The target is a bacterial ketosteroid isomerase: MHNDLQLIKDLYAAAEGKTLDVEKFVSFFAEDAYVRNVPAEVEFRGADIATVASSMATAFPDVHRELFSTYVTDGVVIVELAIRGTHKGDLVTPTGIIPPTGKTIDVPCCDVFHIEDGKVVSFHCYNAASIMQQQLSRPD

The starting binder is an antibody Fv: VH: QVQLQESGPGLVKPSETLSLTCTVSGFLVAGNILHWVRQAPGKGLEWLGVIYPLDFTKYNTPFTSRLTISVDTSKNQFSLKLSSVTAADTAVYYCARSKDNAFDHWGQGTLVTVSS VL: EIVLTQSPDFQSVTPKEKVTITCRASQSKKSFFHWYQQKPDQSPKLLIKHATELESGIPSRFSGSGSGTDFTLTINSLEAEDAATYYCQQYRRFRVTFGQGTKLEIK

Structure prediction before any mutation:
């Protein structure tokens, strides 16, 4: 029986900005899987899943996901976490590109993974986009 | 209005390096998945390779030792270098973008002839 | 490695005729399949994506069907402008493969 929690921990490790491994990140997903950025109302499938990890690491080269609580049931892993980093590259949003601000982020997030046969079939990211926007917009 | 346009020398001598540039407008190379494809005269389409953001590349197996795809984000361009060319490398070369796992935009193509 | 084999290689057709082109993948793997049209001296154009989805701006006489290893492009009531070469494509993760092409000519 595959350890779903360890699979998800390895997935997050592959997405860490300083040790980013895009090909490994994609390998955790089933071929017909998708990633949904829920507040942005955008989905990524197939080869586009690579851009989920690479775009975040472009904007935040030091991006780190600090995992707080993990809830595991048969075929589902739910993670409460913070997304942390320094804004040193272009950040792509639904409304445009935000050039580097130099500001740090500490963004609450809840990620929901559905797993079948040792592969992620869906990943819903409930990131706190409004908190990130506030953090990037703060006066110096 | 997404647009891609290939440019480079139309004639290359055998054993030299074929070098092409794709100039892009209507989107940024930095955030996109970009491909090179070629078509020998009277023949079908042949996929050469792909480049992803942060310079992650994959090449079609016959070209792994000769092909380099790279991006210049400051000029919003990406490029192809194919070393040690022979007459078999004579083709129309296309750049293309993929989105939703399909090639939604193609350049106009540029003919490169390998001849003495 | 997936090989795409189209049938036929060439077909001479009459306007208003229904035309069917097939593409067979050598393996049944989950992937994305598409059809492209290439008119003489032009670049390829995306016609149908994801096997069945008609691309914006493409006439409704074009349709796609199939799954697994067998895919079909259908042109209902062919028009003279449809004289072109048609390619199927498989896109799987970091690899792309094209079929060898099917050339349609008007009688």
């Amino acid at each position: 029986m595959h350890n779903d929690l360890q699979l998800i921990k390895d997935l997050y490790a592959a997405a860490e900005g300083k040790t980013l491994d895009v090909e490994k990140f994609v390998s955790f997903f089933a071929e017909d899987a998708y990633v949904r950025n829920v507040p942005a109302e955008v989905e990524f499938r197939g080869a586009d899943i690579a851009t989920v990890a690479s775009s975040m690491a472009t904007a935040f080269p030091d991006v780190h996901r600090e995992l707080f609580s993990t809830y595991v049931t048969d075929g589902v892993v739910i993670v409460e976490l913070a997304i942390r980093g320094t804004h040193k590259g272009d950040l792509v949003t639904p409304t445009g590109i935000i050039p580097p601000t130099g500001k740090t982020i500490d963004v609450p997030c809840c990620d929901v993974f559905h797993i079948e046969d040792g592969k992620v079939v869906s990943f819903h990211c409930y990131n706190a986009a409004s908190i990130m926007q506030q953090q990037l917009s703060r006066p110096d | 209005q997404v647009q891609l346009q290939e440019s480079g020398p139309g004639l290359v001598k055998p054993s030299e390096t074929l070098s092409l540039t794709c100039t892009v407008s209507g989107f940024l190379v930095a955030g996109n998945i970009l491909h090179w494809v070629r078509q020998a005269p009277g023949k079908g389409l042949e996929w050469l390779g792909v480049i992803y953001p942060l310079d992650f590349t994959k090449y079609n197996t016959p070209f792994t030792s000769r092909l380099t795809i790279s991006v210049d984000t400051s000029k919003n361009q990406f490029s192809l270098k194919l070393s040690s060319v022979t007459a078999a490398d004579t083709a129309v070369y296309y750049c293309a973008r993929s989105k939703d796992n399909a090639f939604d935009h193609w350049g106009q193509g540029t003919l490169v002839t390998v001849s003495s | 490695e997936i090989v795409l084999t189209q049938s036929p290689d060439f077909q001479s057709v009459t306007p208003k005729e229904k035309v069917t082109i097939t593409c067979r993948a050598s393996q049944s793997k989950k992937s994305f399949f598409h059809w492209y049209q290439q008119k003489p001296d032009q670049s390829p154009k995306l016609l149908i994506k994801h096997a069945t989805e008609l691309e914006s701006g493409i006439p409704s006489r074009f349709s796609g069907s199939g799954s697994g290893t067998d895919f079909t492009l259908t042109i209902n009531s062919l028009e003279a402008e449809d004289a072109a070469t048609y390619y199927c494509q498989q896109y799987r993760r970091f690899r792309v493969t094209f079929g060898q092409g099917t050339k349609l000519e008007i009688k």

The site combines helical stretches, including V22 to S27 and A47 to T58, with neighbouring loops and strands. It offers hydrophobic patches among acidic residues such as E23, E31, D32 and D48. Binder residues are marked heavy or light, and unmarked residues are the target's. Numbering is sequential along each chain. Every structure and binding outcome here comes from prediction, not measurement. Each variant is compared with the parent, the best design so far.

Heavy G31, in CDR-H1, has no steady contact with the target. Is heavy G31→V likely to hurt the interaction? No, it is predicted to help, and this variant becomes the parent. The valine rests against V92, while heavy I33 gains contact with D48 and heavy L54 with T58. A small hydrophobic side chain probably fills space that glycine leaves empty.

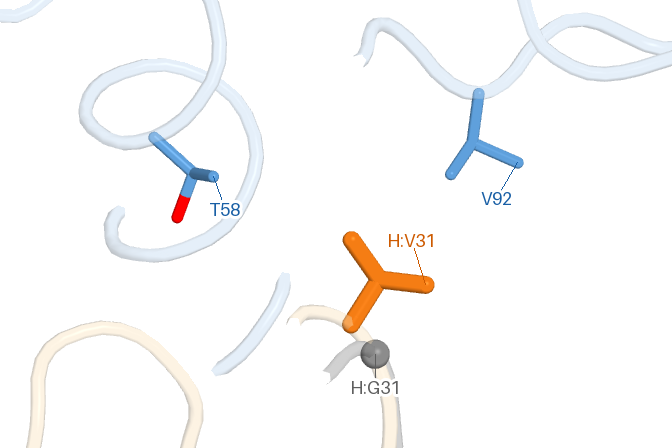
Heavy G31→V, with the old residue in gray, the new one in orange and target residues T58 and V92 in blue. The close-ups each come from a single predicted structure, whose polar contacts are dashed; the discussion ignores those that don't recur across predictions.

Light F94, in CDR-L3, lies against E23 and V26. In the model, does light F94→Y tighten or loosen the complex? It loosens it, so the parent stays. Tyrosine only grazes those residues, and heavy I33 loses D48. The added hydroxyl may be hard to accommodate beside the nonpolar V26.

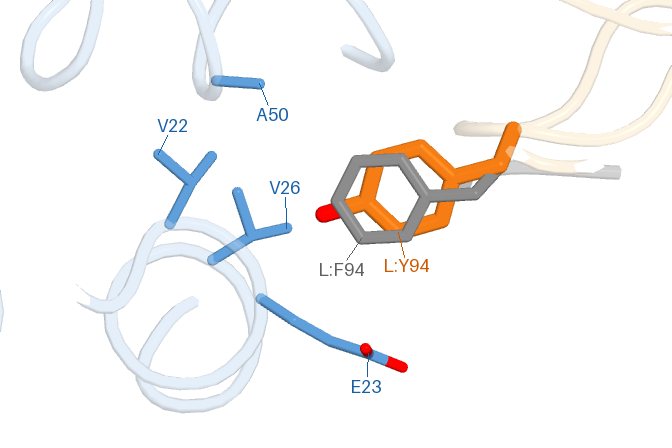
Light F94→Y with target residues V22, E23, V26 and A50.

Heavy D100, in CDR-H3, makes a backbone hydrogen bond to D48, with their negative charges close together. Does heavy D100→N damage the interface? Yes, predicted binding suffers badly, and aspartate is kept. Asparagine preserves the bond and removes the like-charge pairing, and light R93 gains a salt bridge with E31. However, heavy L54 loses T58 and heavy F56 loses V22. Those losses may outweigh the relief, though the local contacts do not explain so large a drop.

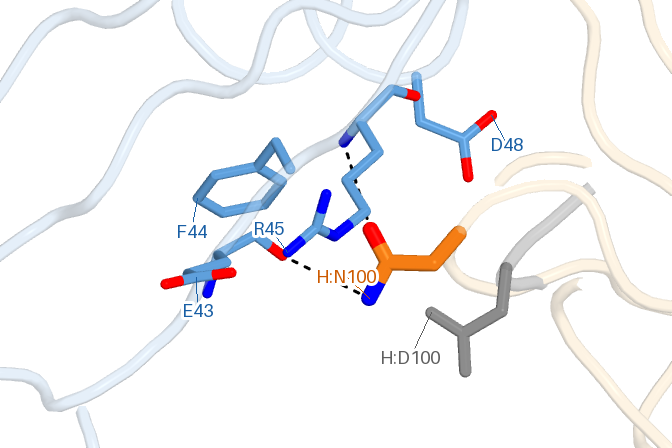
Heavy D100→N with target residues E43, F44, R45 and D48.

Heavy L28, in CDR-H1, touches D90 and I97. Is heavy L28→P an upgrade? No, the prediction is more of a sidegrade, and leucine stays. Proline keeps I97 but gives up D90, and heavy L54 loses S54. These particular contacts seem to contribute little.

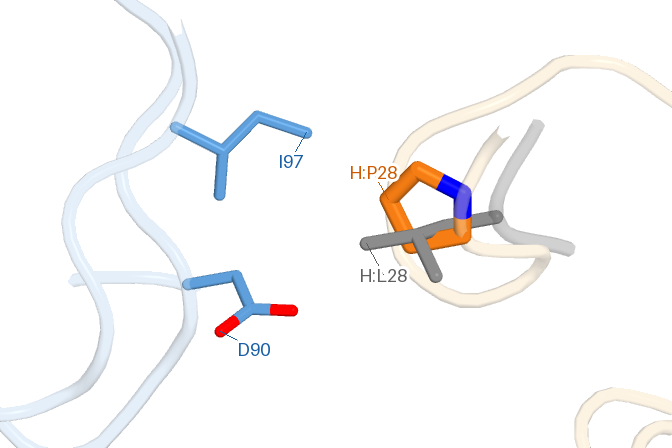
Heavy L28→P with target residues D90 and I97.

Heavy F56, in CDR-H2, sits against V22 and E23. After heavy F56→Y, does predicted binding go down? Yes, a long way, and the variant is dropped. Tyrosine still touches E23 and adds a hydrogen bond to it, but loses V22. A bond that must compete with water is probably poor compensation for that hydrophobic contact.

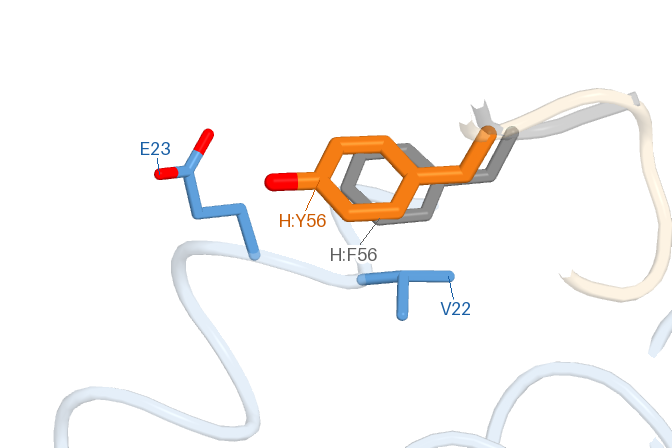
Heavy F56→Y with target residues V22 and E23.

Light K29, in CDR-L1, makes no lasting contact with the target. Is predicted binding lower or higher after light K29→S? Neither; it is essentially the same, so lysine remains. Serine does not engage the target either, which likely explains the indifference.

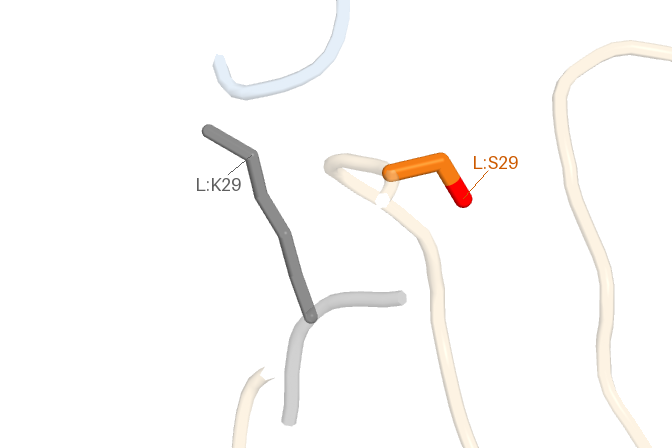
Light K29→S, with the old binder laid onto the new pose and no target residue near enough to draw.

Heavy L54, in CDR-H2, contacts the target's S54, A57 and T58. Is heavy L54→V likely to hurt the interaction? No, it is expected to help, and the variant becomes the parent. Valine keeps A57 and meets L20 in place of S54 and T58, while heavy I33 loses D48. A shorter side chain may let the loop settle more comfortably against the helix.

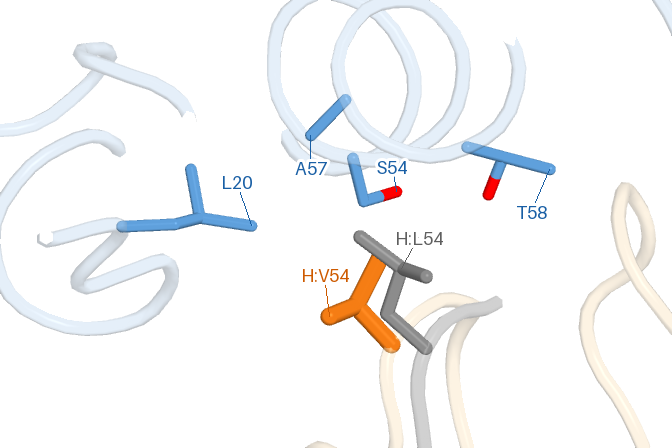
Heavy L54→V with target residues L20, S54, A57 and T58.

Heavy Y52, also in CDR-H2, covers A47 and A50. Does heavy Y52→M tighten or loosen the modelled complex? It loosens it greatly, and tyrosine is retained. Methionine hardly reaches either alanine. Contacts appear elsewhere, including a backbone hydrogen bond from heavy P53 to S54, but heavy V54 loses A57, and light R93 loses V26 and its bond to the F29 backbone. A broad, rigid ring probably suits this shallow surface better than a flexible chain.

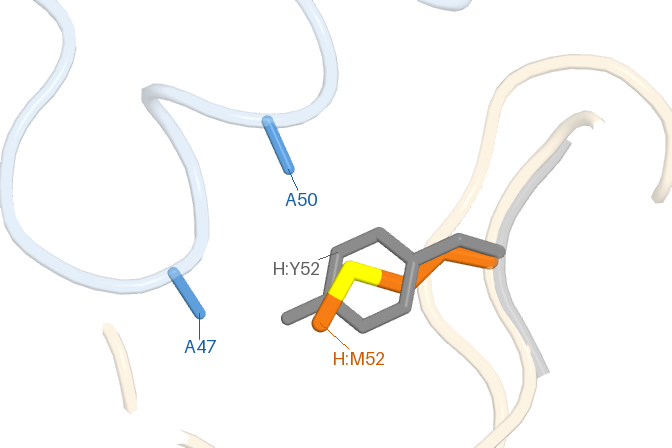
Heavy Y52→M with target residues A47 and A50.

Light F94 still rests on E23 and V26. Does light F94→H damage the interface? Yes, binding is predicted to suffer, so the parent stands. Histidine holds V26 but not E23. Heavy I33 gains A47, while heavy V54 loses A57 and light R93 loses V26. Taken with the tyrosine result, this suggests that the position prefers a ring without polar groups.

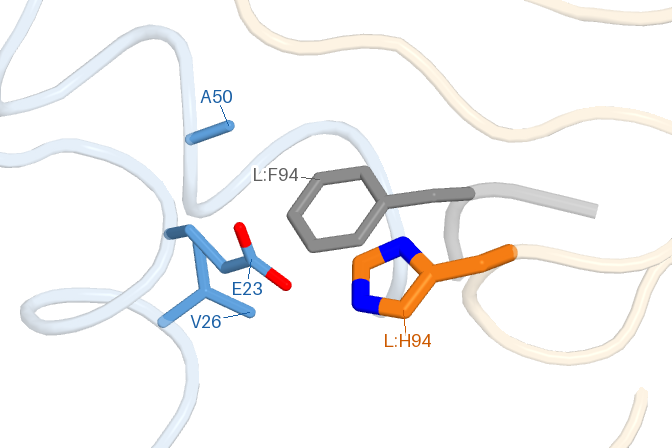
Light F94→H with target residues E23, V26 and A50.

Heavy K58, in CDR-H2, forms a salt bridge with E23. Is heavy K58→F an upgrade? No, it is computed to be about an even trade, and is not carried forward. Phenylalanine only brushes E23, while light F94 picks up V22. The salt bridge may be worth little, or the new packing may offset its loss.

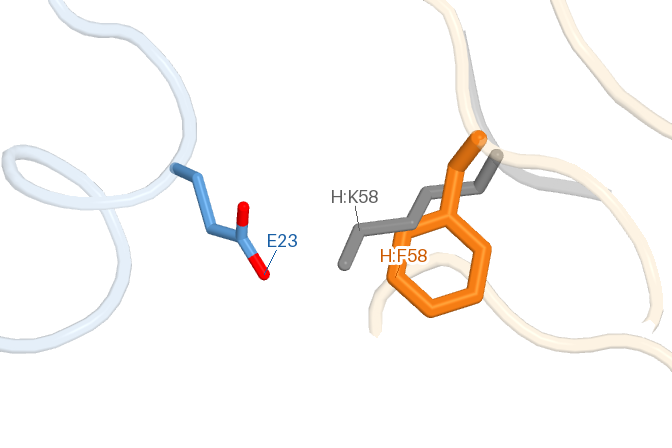
Heavy K58→F with target residue E23.

Heavy A30, in CDR-H1, just grazes T58. After heavy A30→L, does predicted binding go down? Yes, it does, and alanine stays. Leucine presses against T58 and D90, but heavy V54 loses A57. The added bulk may nudge the neighbouring loop off its seat.

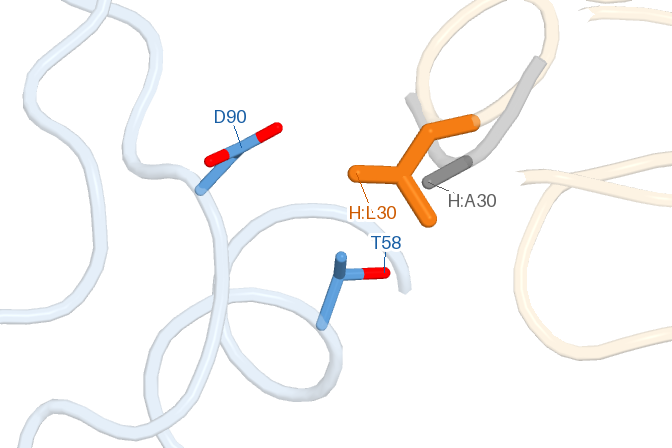
Heavy A30→L with target residues T58 and D90.

Heavy K99, in CDR-H3, has only a glancing contact with D48. Is computed binding lower or higher after heavy K99→N? Neither; it is about level, and the parent is unchanged. Asparagine likewise skims D48. Heavy Y52 gains T51 and a hydrogen bond to the A47 backbone, and light F94 gains A50, with no clear net benefit. The lysine's charge appears dispensable.

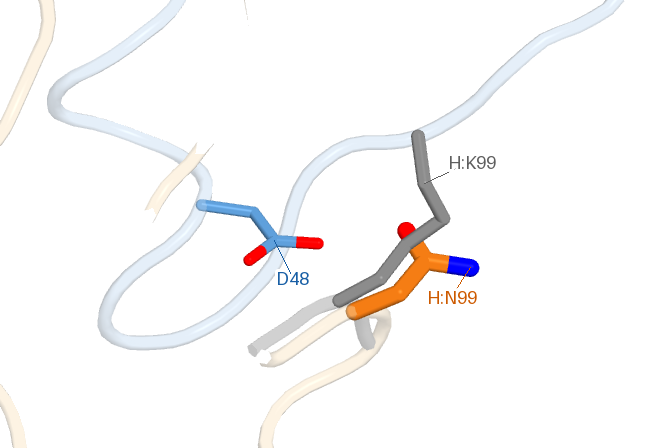
Heavy K99→N with target residue D48.

Light F32, in CDR-L1, lies over G46. Is light F32→V likely to hurt the interaction? Yes, the predicted harm is severe, and the substitution is discarded. Valine finds no steady contact and light R93 loses V26, despite gains for heavy Y52 at A47 and T51 and for light F94 at A50. Since glycine has no side chain to offer, the binder probably needs the ring's reach to cover it.

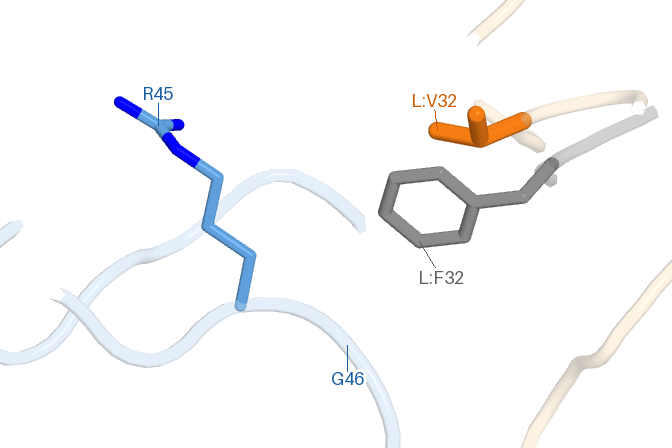
Light F32→V with target residues R45 and G46.

Heavy A30 remains in faint contact with T58. Does heavy A30→F tighten or loosen the modelled complex? It loosens it sharply, so alanine is kept. The ring meets T58 and D90, but heavy L28 loses D90 and heavy V54 loses A57. Phenylalanine costs more than leucine here, consistent with crowding that grows with size.

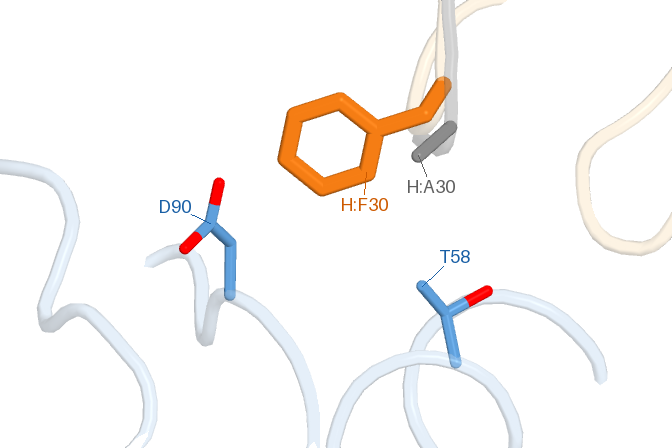
Heavy A30→F with target residues T58 and D90.

Heavy V54 touches L20 and A57 in the parent. Does heavy V54→A damage the interface? No, predicted binding benefits, and the substitution is kept. Alanine trades those contacts for packing against the target's S54 and a backbone hydrogen bond to T58, while light F94 gains A50. From leucine to valine to alanine, less bulk seems to let the loop's backbone fit the helix better.

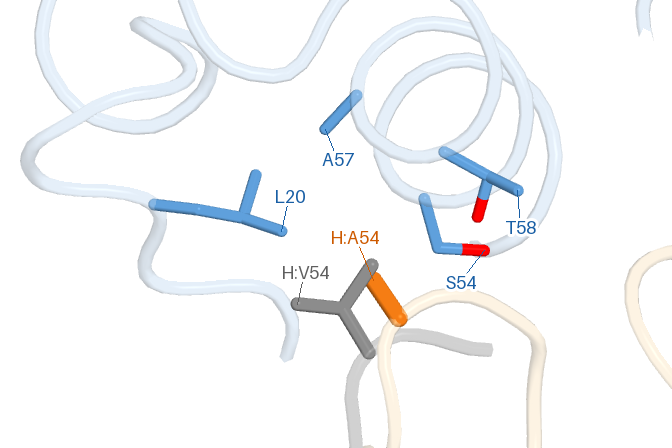
Heavy V54→A with target residues L20, S54, A57 and T58.

The best design overall carries heavy G31→V and heavy L54→A, and is predicted to bind far better than the start, with a confidently modelled interface: VH: QVQLQESGPGLVKPSETLSLTCTVSGFLVAVNILHWVRQAPGKGLEWLGVIYPADFTKYNTPFTSRLTISVDTSKNQFSLKLSSVTAADTAVYYCARSKDNAFDHWGQGTLVTVSS VL: EIVLTQSPDFQSVTPKEKVTITCRASQSKKSFFHWYQQKPDQSPKLLIKHATELESGIPSRFSGSGSGTDFTLTINSLEAEDAATYYCQQYRRFRVTFGQGTKLEIK

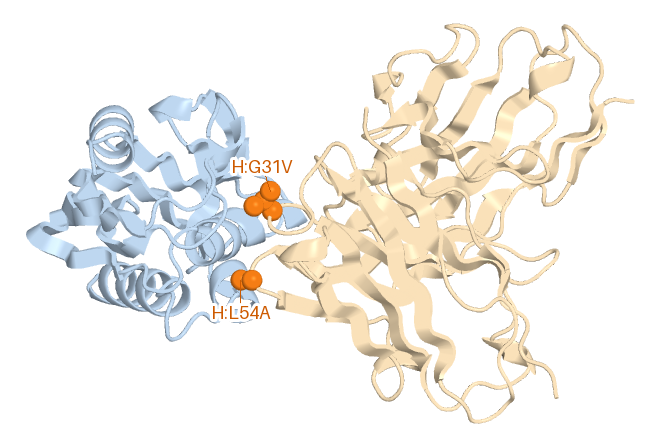
The final complex, with the target in pale blue, the binder in pale orange and side chains that differ from the start as orange spheres.

For this target, the predictions favor an interface carried by aromatic rings: heavy Y52 over A47, A50 and T51, heavy F56 against V22 and E23, light F32 over G46, and light F94 against E23, V26 and A50. Beside these, they favor a modest hydrophobic side chain at heavy position 31 to reach V92, small ones at heavy positions 30 and 54, and aspartate over asparagine at heavy position 100, despite the nearby D48.

In the final model, light K30 and light R92 form salt bridges with D32 and E31 respectively, while heavy N101 and light R93 hydrogen-bond to the target's backbone, though no variant tests their importance. Heavy positions 28, 58 and 99 and light position 29 each tolerate the substitution tried.

The predictions argue against making the rings at heavy position 56 or light position 94 more polar, removing those at heavy position 52 or light position 32, and adding bulk at heavy positions 30 or 54, even when it brings new contacts.